# Fitting a minibinder to a Herpetosiphon flavodoxin domain

A phenylalanine on one of the target's helices sits amid a cluster of hydrophobic binder side chains. The target is a flavodoxin domain-containing protein from Herpetosiphon, possibly just one domain of it, and the binder is a 71-residue miniprotein. All structures and outcomes here are computed, and none has been tested by experiment.

Target sequence: MTNPTILVTYASRGGSTIGVAETIANVLTAQGLNVELVPMHQVRDLNRYQAVVAGSAIHKNRWLPEALAFVKQHQTVLQTKPFAAFLTCLALAMTKQPAKTSAEVDEWLQPVRNLVQPQSEGMFAGVLDLSRISVGYRLLFRGAMLVRRWREGDYRNWPAIEAWAAGLPKQLAM

Starting binder: MKKIALRIFFALLRAFSDEPLDEDFVEEVLEAIDNDDEDRVFMYLFNYFVGEDSPFYRPYDRYASPIYRRR

This is the structural model for those sequences.
């Protein structure tokens, strides 16, 4: 293999985290790196990758269980390779106290750090879309949104995601 | 006052659930309510119920929706 291959891998049951992972992969590819974008459940062997960028949506204030299981399963290999982690969390866009919320969301990476310490960490917002939950919950949360003055939308900060991805080769000493 | 409104809202969400909510999650929400931390309460509730990776999400093609397209 003449060019090192970077794995960008993700766990998501929806679409917003996948779009973030795709953007990261596209930025790294545009910098001339050989990048594979693979969902975590399809990754079999990490030894062929020179660096790993792994991310997950947040549910129950944690990375998805399958994402934590991925890191645990590959813990020994990941500890020997450049490793960056990211998360997507809607709360980052829906707060009146951005510094406090960011500090709490940062704590939600601790289970990942306990397994393998990332050399770079990214925290990104997601998409707020009520059309896809049951009508009962939709009505309740729409009421809450009126009280909180929140709106449905795509809250992903693409320039910030691109900037983080562009900095990864340096932060991972690639 | 905020505690009462938040408790009623959370009770309604729990009543809509066909199965018991995660016990650790319930405890965290109730603690945030007791501390009058409205921002944290809604952060926990939206992440749990409304996040696109929530088990309460109805499945369909997310990339077909304009809201998920980049730009």
């Amino acid at each position: 293999m003449t060019n090192p291959t970077i794995l960008v891998t993700y766990a998501s049951r929806g679409g917003s985290t996948i779009g973030v992972a795709e953007t990261i992969a596209n930025v790294l590819t545009a910098q001339g790196l050989n990048v594979e974008l693979v969902p975590m459940h399809q990754v079999r062997d990490l030894n062929r990758y020179q660096a790993v960028v792994a991310g997950s949506a947040i549910h129950k204030n944690r990375w998805l269980p399958e994402a934590l299981a991925f890191v645990k399963q590959h813990q020994t290999v990941l500890q020997t390779k450049p490793f960056a982690a990211f998360l997507t969390c809607l709360a980052l866009a829906m707060t009146k106290q951005p510094a406090k919320t960011s500090a709490e969301v940062d704590e939600w990476l601790q289970p990942v750090r306990n397994l393998v310490q990332p050399q770079s960490e990214g925290m990104f917002a997601g998409v707020l879309d009520l059309s896809r939950i049951s009508v009962g919950y939709r009505l309740l949360f729409r009421g809450a949104m009126l009280v909180r003055r929140w709106r449905e939308g795509d809250y992903r900060n693409w320039p910030a995601i691109e900037a983080w991805a562009a900095g990864l080769p340096k932060q991972l000493a690639m | 006052m905020k505690k009462i409104a938040l408790r009623i809202f959370f009770a309604l969400l729990r009543a809509f659930s066909d199965e018991p909510l995660d016990e650790d999650f319930v405890e965290e929400v109730l603690e945030a309510i007791d501390n009058d931390d409205e921002d944290r309460v809604f952060m926990y509730l939206f992440n749990y119920f409304v996040g696109e990776d929530s088990p309460f999400y109805r499945p369909y093609d997310r990339y077909a929706s304009p809201i998920y397209r980049r730009r």

That phenylalanine is target F141. Throughout, mutated residues belong to the binder, and the partners they contact belong to the target. Each trial begins from the running best, and its mutations carry forward only if the variant ranks higher.

## Trial 1

Is the F16->L variant predicted to bind better or worse than the running best, the starting design?

Result: Better; predicted binding improves. In helix 1, leucine lies against G136, Y137 and L140, just as phenylalanine does. The smaller hydrophobic side chain may fit this patch more comfortably, but the contacts do not explain the gain. F16->L carries forward.

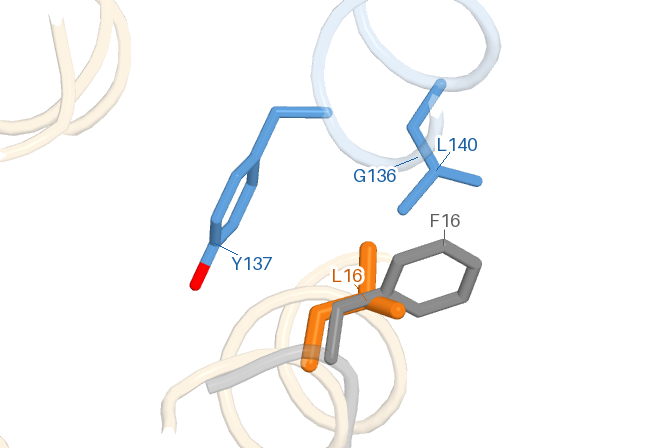
F16->L beside target G136, Y137 and L140, with the old side chain gray, the new one orange and target residues blue. Throughout, dashed lines are the polar contacts of just the one model drawn; a bond that most other predictions lack is treated as absent in the text.

## Trial 2

With F42->W, F49->I and V50->W, does the binder gain or lose predicted affinity?

Result: It loses a great deal. All three sit in helix 3. W42 adds contact with F141, while I49 gives up Y137. W50 leaves F141 for L128 and a hydrogen bond to the D129 backbone, keeping L130. Two tryptophans may crowd this hydrophobic surface, though no mutation can be singled out.

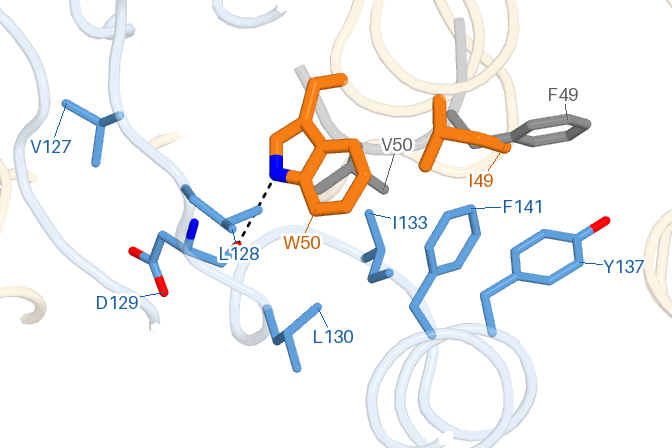
V50->W and F49->I among target L128, D129, L130, Y137 and F141.

## Trial 3

After L45->F, N47->V and F49->W, is the binder expected to attach better than before?

Result: No, it is expected to attach far less well, and no reliable placement on the target emerges. In the running best, helix 3 presses L45 and F49 against F141, while N47 only grazes the region around H59. Enlarging both hydrophobic residues may overfill the interface, but there is no dependable structure to check.

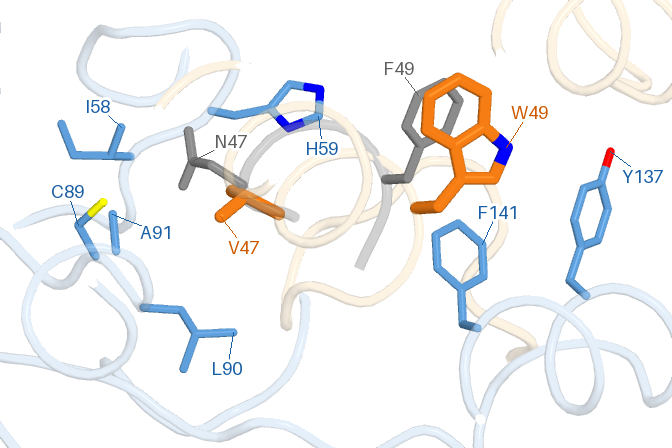
N47->V and F49->W with target I58, H59, C89, Y137 and F141.

## Trial 4

Would a variant with L16->N, R40->Q and Y44->K be predicted to bind better or worse?

Result: Worse; predicted binding drops. Polar N16 loses hydrophobic L140. In helix 3, neutral Q40 cannot keep arginine's salt bridge to E104, and K44 abandons tyrosine's contacts with N61, E104 and W108. Any of these losses could contribute.

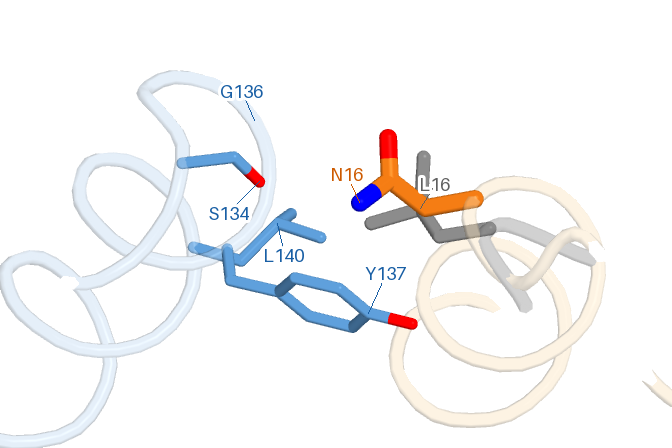
L16->N beside target S134, G136, Y137 and L140.

## Trial 5

Does R69->E raise or lower the modelled affinity?

Result: Neither; it stays about the same. In this design, neither side chain at this tail position makes lasting contact with the target, which probably explains why reversing the charge matters little. R69 stays.

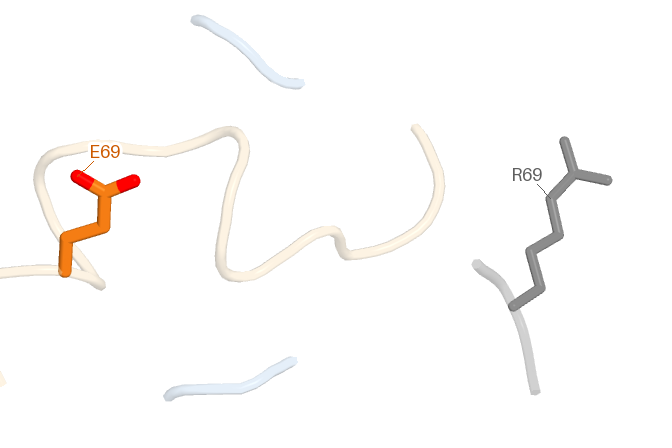
R69->E, with the old binder overlaid on the new pose and no target residue near enough to draw.

## Trial 6

Do D39->E, V50->L and E52->D make the binder attach better in the prediction?

Result: Yes, it is predicted to attach better. In helix 3, E39 keeps the T95 hydrogen bond and R148 salt bridge, while L50 adds I133 to valine's partners, L130 and F141. In the following loop, D52 hydrogen-bonds to the S12, S16 and T17 side chains, where glutamate reaches only that of S16, and also to the S16 and T17 backbone.

A short carboxylate plausibly suits this nest of hydroxyls and amides, although credit cannot be divided among the mutations. All three carry forward.

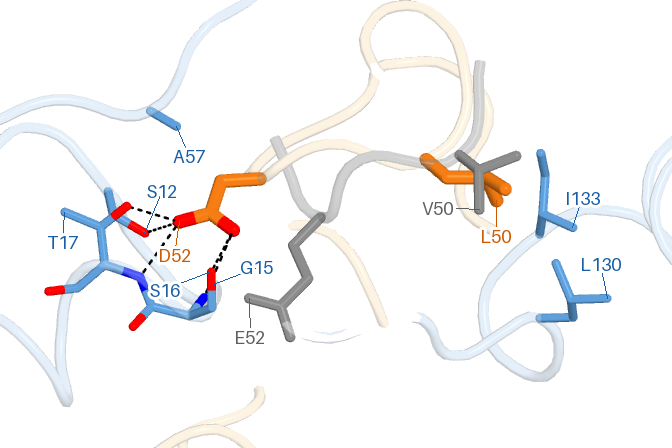
E52->D and V50->L with target S12, S16, T17, L130 and I133.

## Trial 7

Should F9->Y, F42->L and D53->P bind better or worse than the running best, according to the model?

Result: Worse; modelled binding drops. In helix 1, Y9 hydrogen-bonds to the L140 backbone but loses F141. L42 keeps phenylalanine's partners. Loop residue D53 rests on S12 and hydrogen-bonds to the R13 and G14 backbone, whereas proline lies against D129, and the pose shifts. Losing that polar anchor is one plausible cause.

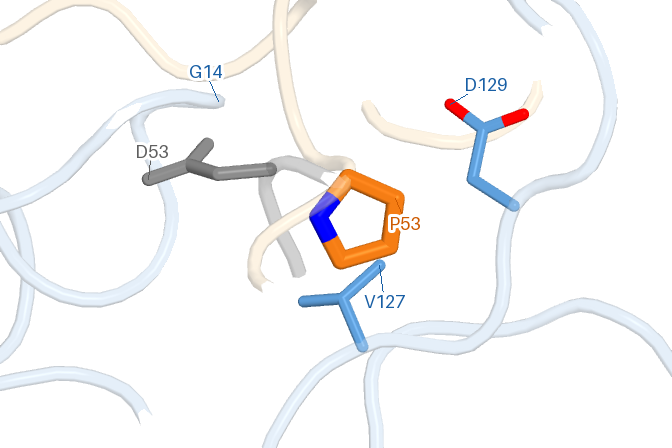
D53->P near target G14, V127 and D129, with the old binder overlaid on the new pose.

## Trial 8

Is the S54->G variant expected to gain or lose affinity?

Result: It is expected to lose affinity. Serine has no stable target contact, and glycine merely brushes R13 and H59. Nearby, binder D53 gains hydrogen bonds to S12 and T17 while binder D52 loses bonds to them. Glycine's flexibility may unsettle the loop that positions both aspartates.

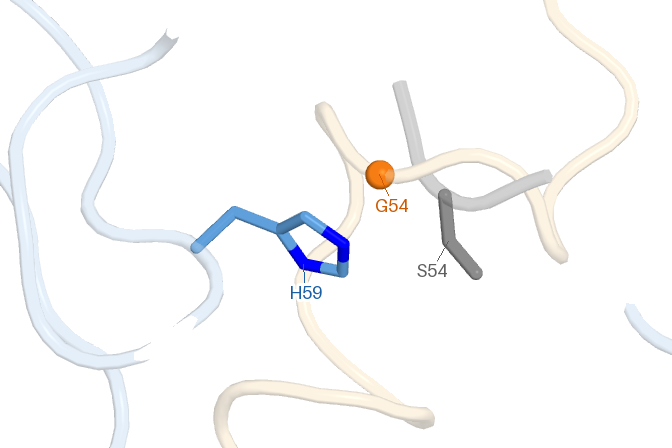
S54->G beside target H59.

## Trial 9

With D24->E, N47->Q and D53->P, is predicted attachment any better?

Result: No, the binder is predicted to attach less well. E24 in helix 2 gains a salt bridge to target R62, and the longer Q47 hydrogen-bonds to the I58 and L90 backbone. P53 touches V127 but again forfeits the bonds to R13 and G14, a loss that may outweigh these additions.

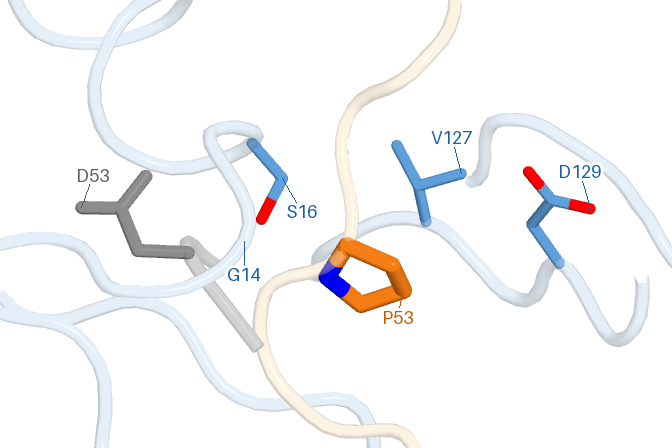
D53->P near target G14, S16, V127 and D129, with the old binder overlaid on the new pose.

## Trial 10

Does Y44->R make predicted binding better or worse?

Result: Neither, it is about the same. Arginine loses N61, still leans on W108, and replaces tyrosine's hydrogen bond to E104 with a salt bridge. Either side chain seems able to serve both the acid and the aromatic ring, which lysine does not do in trial 4. Y44 stays.

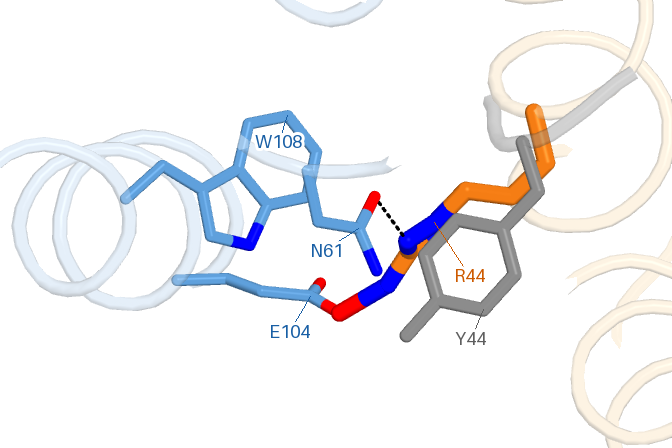
Y44->R with target N61, E104 and W108.

## Trial 11

Is computed affinity gained or lost with D61->A?

Result: There is no real gain or loss. Alanine still rests against R132, although this loop position's backbone hydrogen bond to it disappears. The aspartate forms no salt bridge there, so its charge may contribute little. D61 stays.

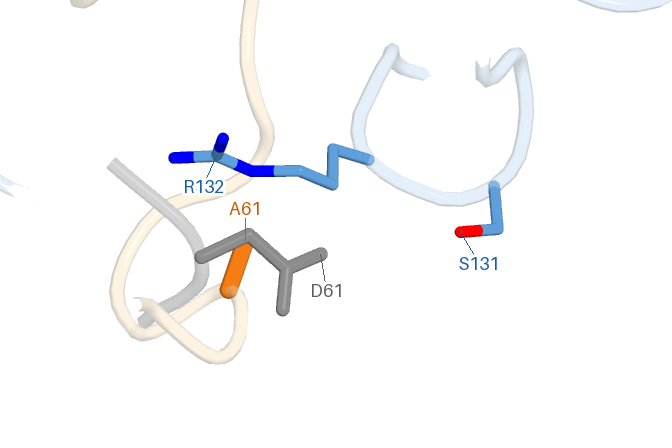
D61->A beside target S131 and R132.

## Trial 12

Following E31->K, F42->L and F56->P, does the modelled binder attach better?

Result: No, modelled attachment is much poorer. Position 31 in helix 2 stays clear of the target, and L42 loses A144. In the loop, F56 covers I133 and Y137, but proline holds neither. Removing that ring while constraining the backbone is a likely cost, though it is not tested alone.

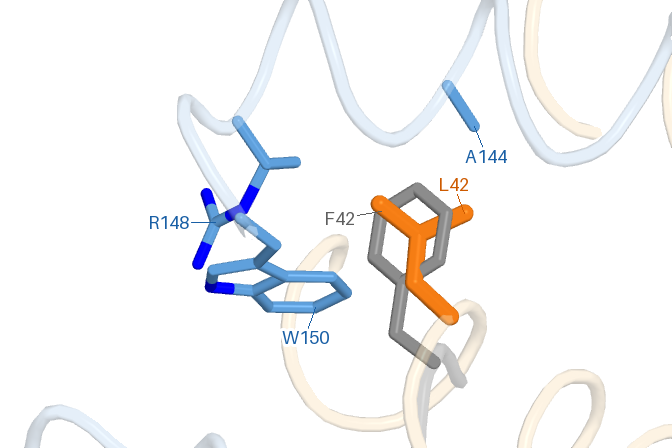
F42->L with target A144, R148 and W150.

## Trial 13

Is a variant carrying F56->P, I67->F and R69->E expected to bind better or worse?

Result: Far worse; expected binding drops sharply and the pose moves. P56 keeps Y137 but loses I133. In the tail, F67 spreads over D129, E152, G153 and D154, where isoleucine only skims D129. E69 loses the E22 salt bridge that arginine has made since trial 6, so its earlier neutrality may no longer apply. F56->P is shared with trial 12, making it a suspect.

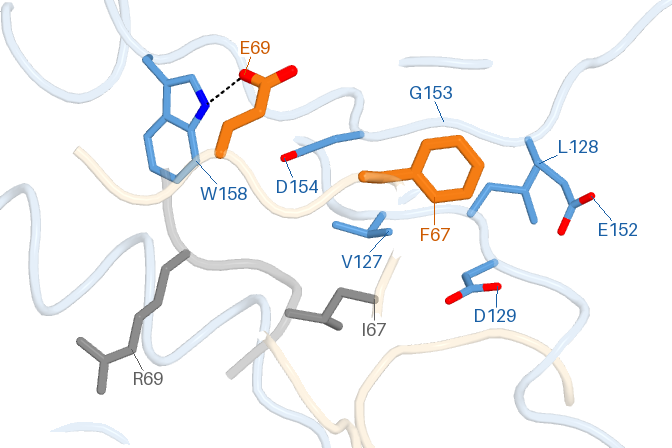
I67->F and R69->E with target D129, E152, G153, D154 and W158, the old binder overlaid on the new pose.

## Trial 14

Does the E28->H variant gain or lose predicted affinity?

Result: Neither, to any clear degree. Histidine drops the hydrogen bond from helix 2 to N61 and finds no lasting replacement, suggesting that this bond is dispensable. E28 stays.

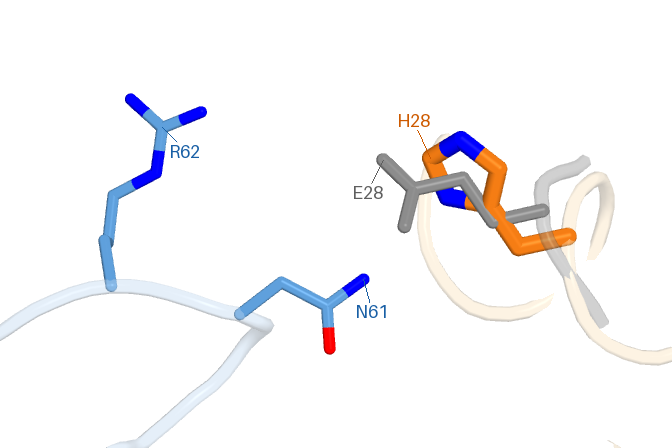
E28->H near target N61 and R62.

## Trial 15

After D52->Q, is the binder predicted to attach better?

Result: No, it is predicted to attach far less well. Glutamine touches G15 and V127 and keeps a bond to the S16 backbone, but loses those to the S12, S16 and T17 side chains. This single mutation shows how much position 52 matters. Glutamine is both longer and uncharged; since the equally long glutamate bonds more extensively here, charge probably counts.

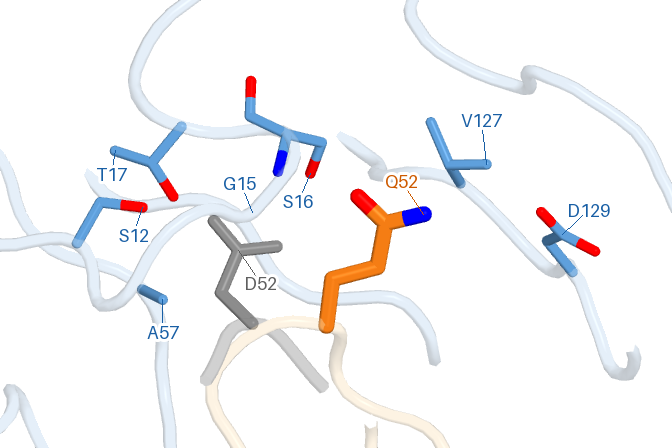
D52->Q among target S12, G15, S16, T17 and V127.

## Trial 16

Taken together, do Y44->H, R62->G and S65->I make modelled binding better or worse?

Result: Neither, it is about the same. H44 keeps the E104 hydrogen bond but loses N61 and W108. In the tail, G62 gives up only glancing contacts, while I65 settles against R13 and G14. Small gains and losses may cancel, and none of the mutations is kept.

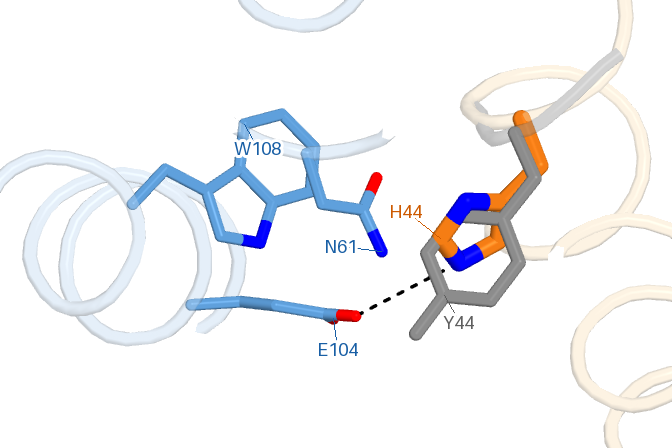
Y44->H with target N61, E104 and W108.

## Trial 17

Do D53->S, D61->H and Y68->I bring a gain or loss of expected affinity?

Result: A loss, with a shifted pose. S53 trades the R13 and G14 backbone for that of I58, and H61 leaves R132. In the tail, Y68 lies across G14, G15, S16 and V127 and hydrogen-bonds to D129 and R132; isoleucine, lacking both ring and hydroxyl, keeps none of this. Positions 53 and 68 are both plausible causes.

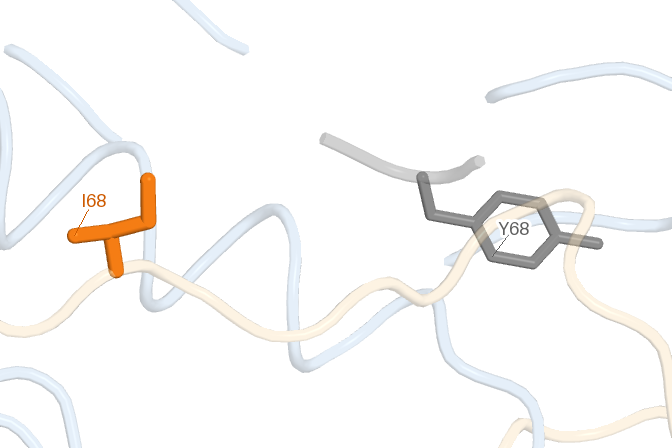
Y68->I, with the old binder overlaid on the new pose and no target residue near enough to draw.

## Trial 18

Do E28->D, D53->P and R70->P improve predicted attachment?

Result: No, predicted attachment weakens and the pose changes. The shorter D28 hardly reaches N61, probably a minor matter given trial 14. P53 moves to S16 and D129, again leaving R13 and G14. At the tail's end, P70 loses arginine's contact with W158 and salt bridge to E162. Either proline could be responsible.

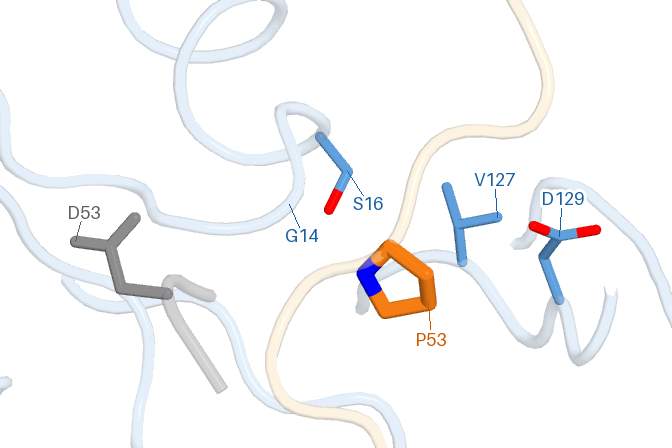
D53->P near target G14, S16, V127 and D129, with the old binder overlaid on the new pose.

## What this target wants from a binder

The overall best is the trial 6 design, carrying F16->L, D39->E, V50->L and E52->D. It ranks far above the start, and its interface is predicted with confidence.

Final binder: MKKIALRIFFALLRALSDEPLDEDFVEEVLEAIDNDDEERVFMYLFNYFLGDDSPFYRPYDRYASPIYRRR

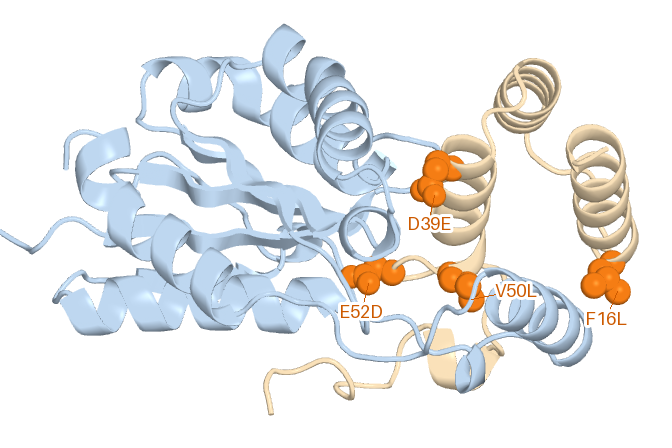
The final complex, with the target pale blue, the binder pale orange and side chains that differ from the start as orange spheres.

The predictions favor a hydrophobic face over target Y137, L140, F141 and their neighbors, supplied by binder F9, L13, L16, F42, L45, F46, F49, L50 and F56. Leucine is preferred to phenylalanine at 16. Combinations that put tryptophan into this face or proline at 56 fare much worse.

They also favor aspartates at binder positions 52 and 53, hydrogen-bonding to the target stretch from S12 to T17. Avoid glutamine at 52 and glycine at 54. Every variant replacing D53 ranks lower, though each includes other mutations.

Around these anchors, the best model pairs binder E39 with target R148, binder R40 with target E104 and binder R70 with target E162, and lays binder Y68 against target D129 and R132; their separate contributions are unresolved. Binder positions 28 and 61 appear more forgiving, as does 44, provided its side chain still engages target E104.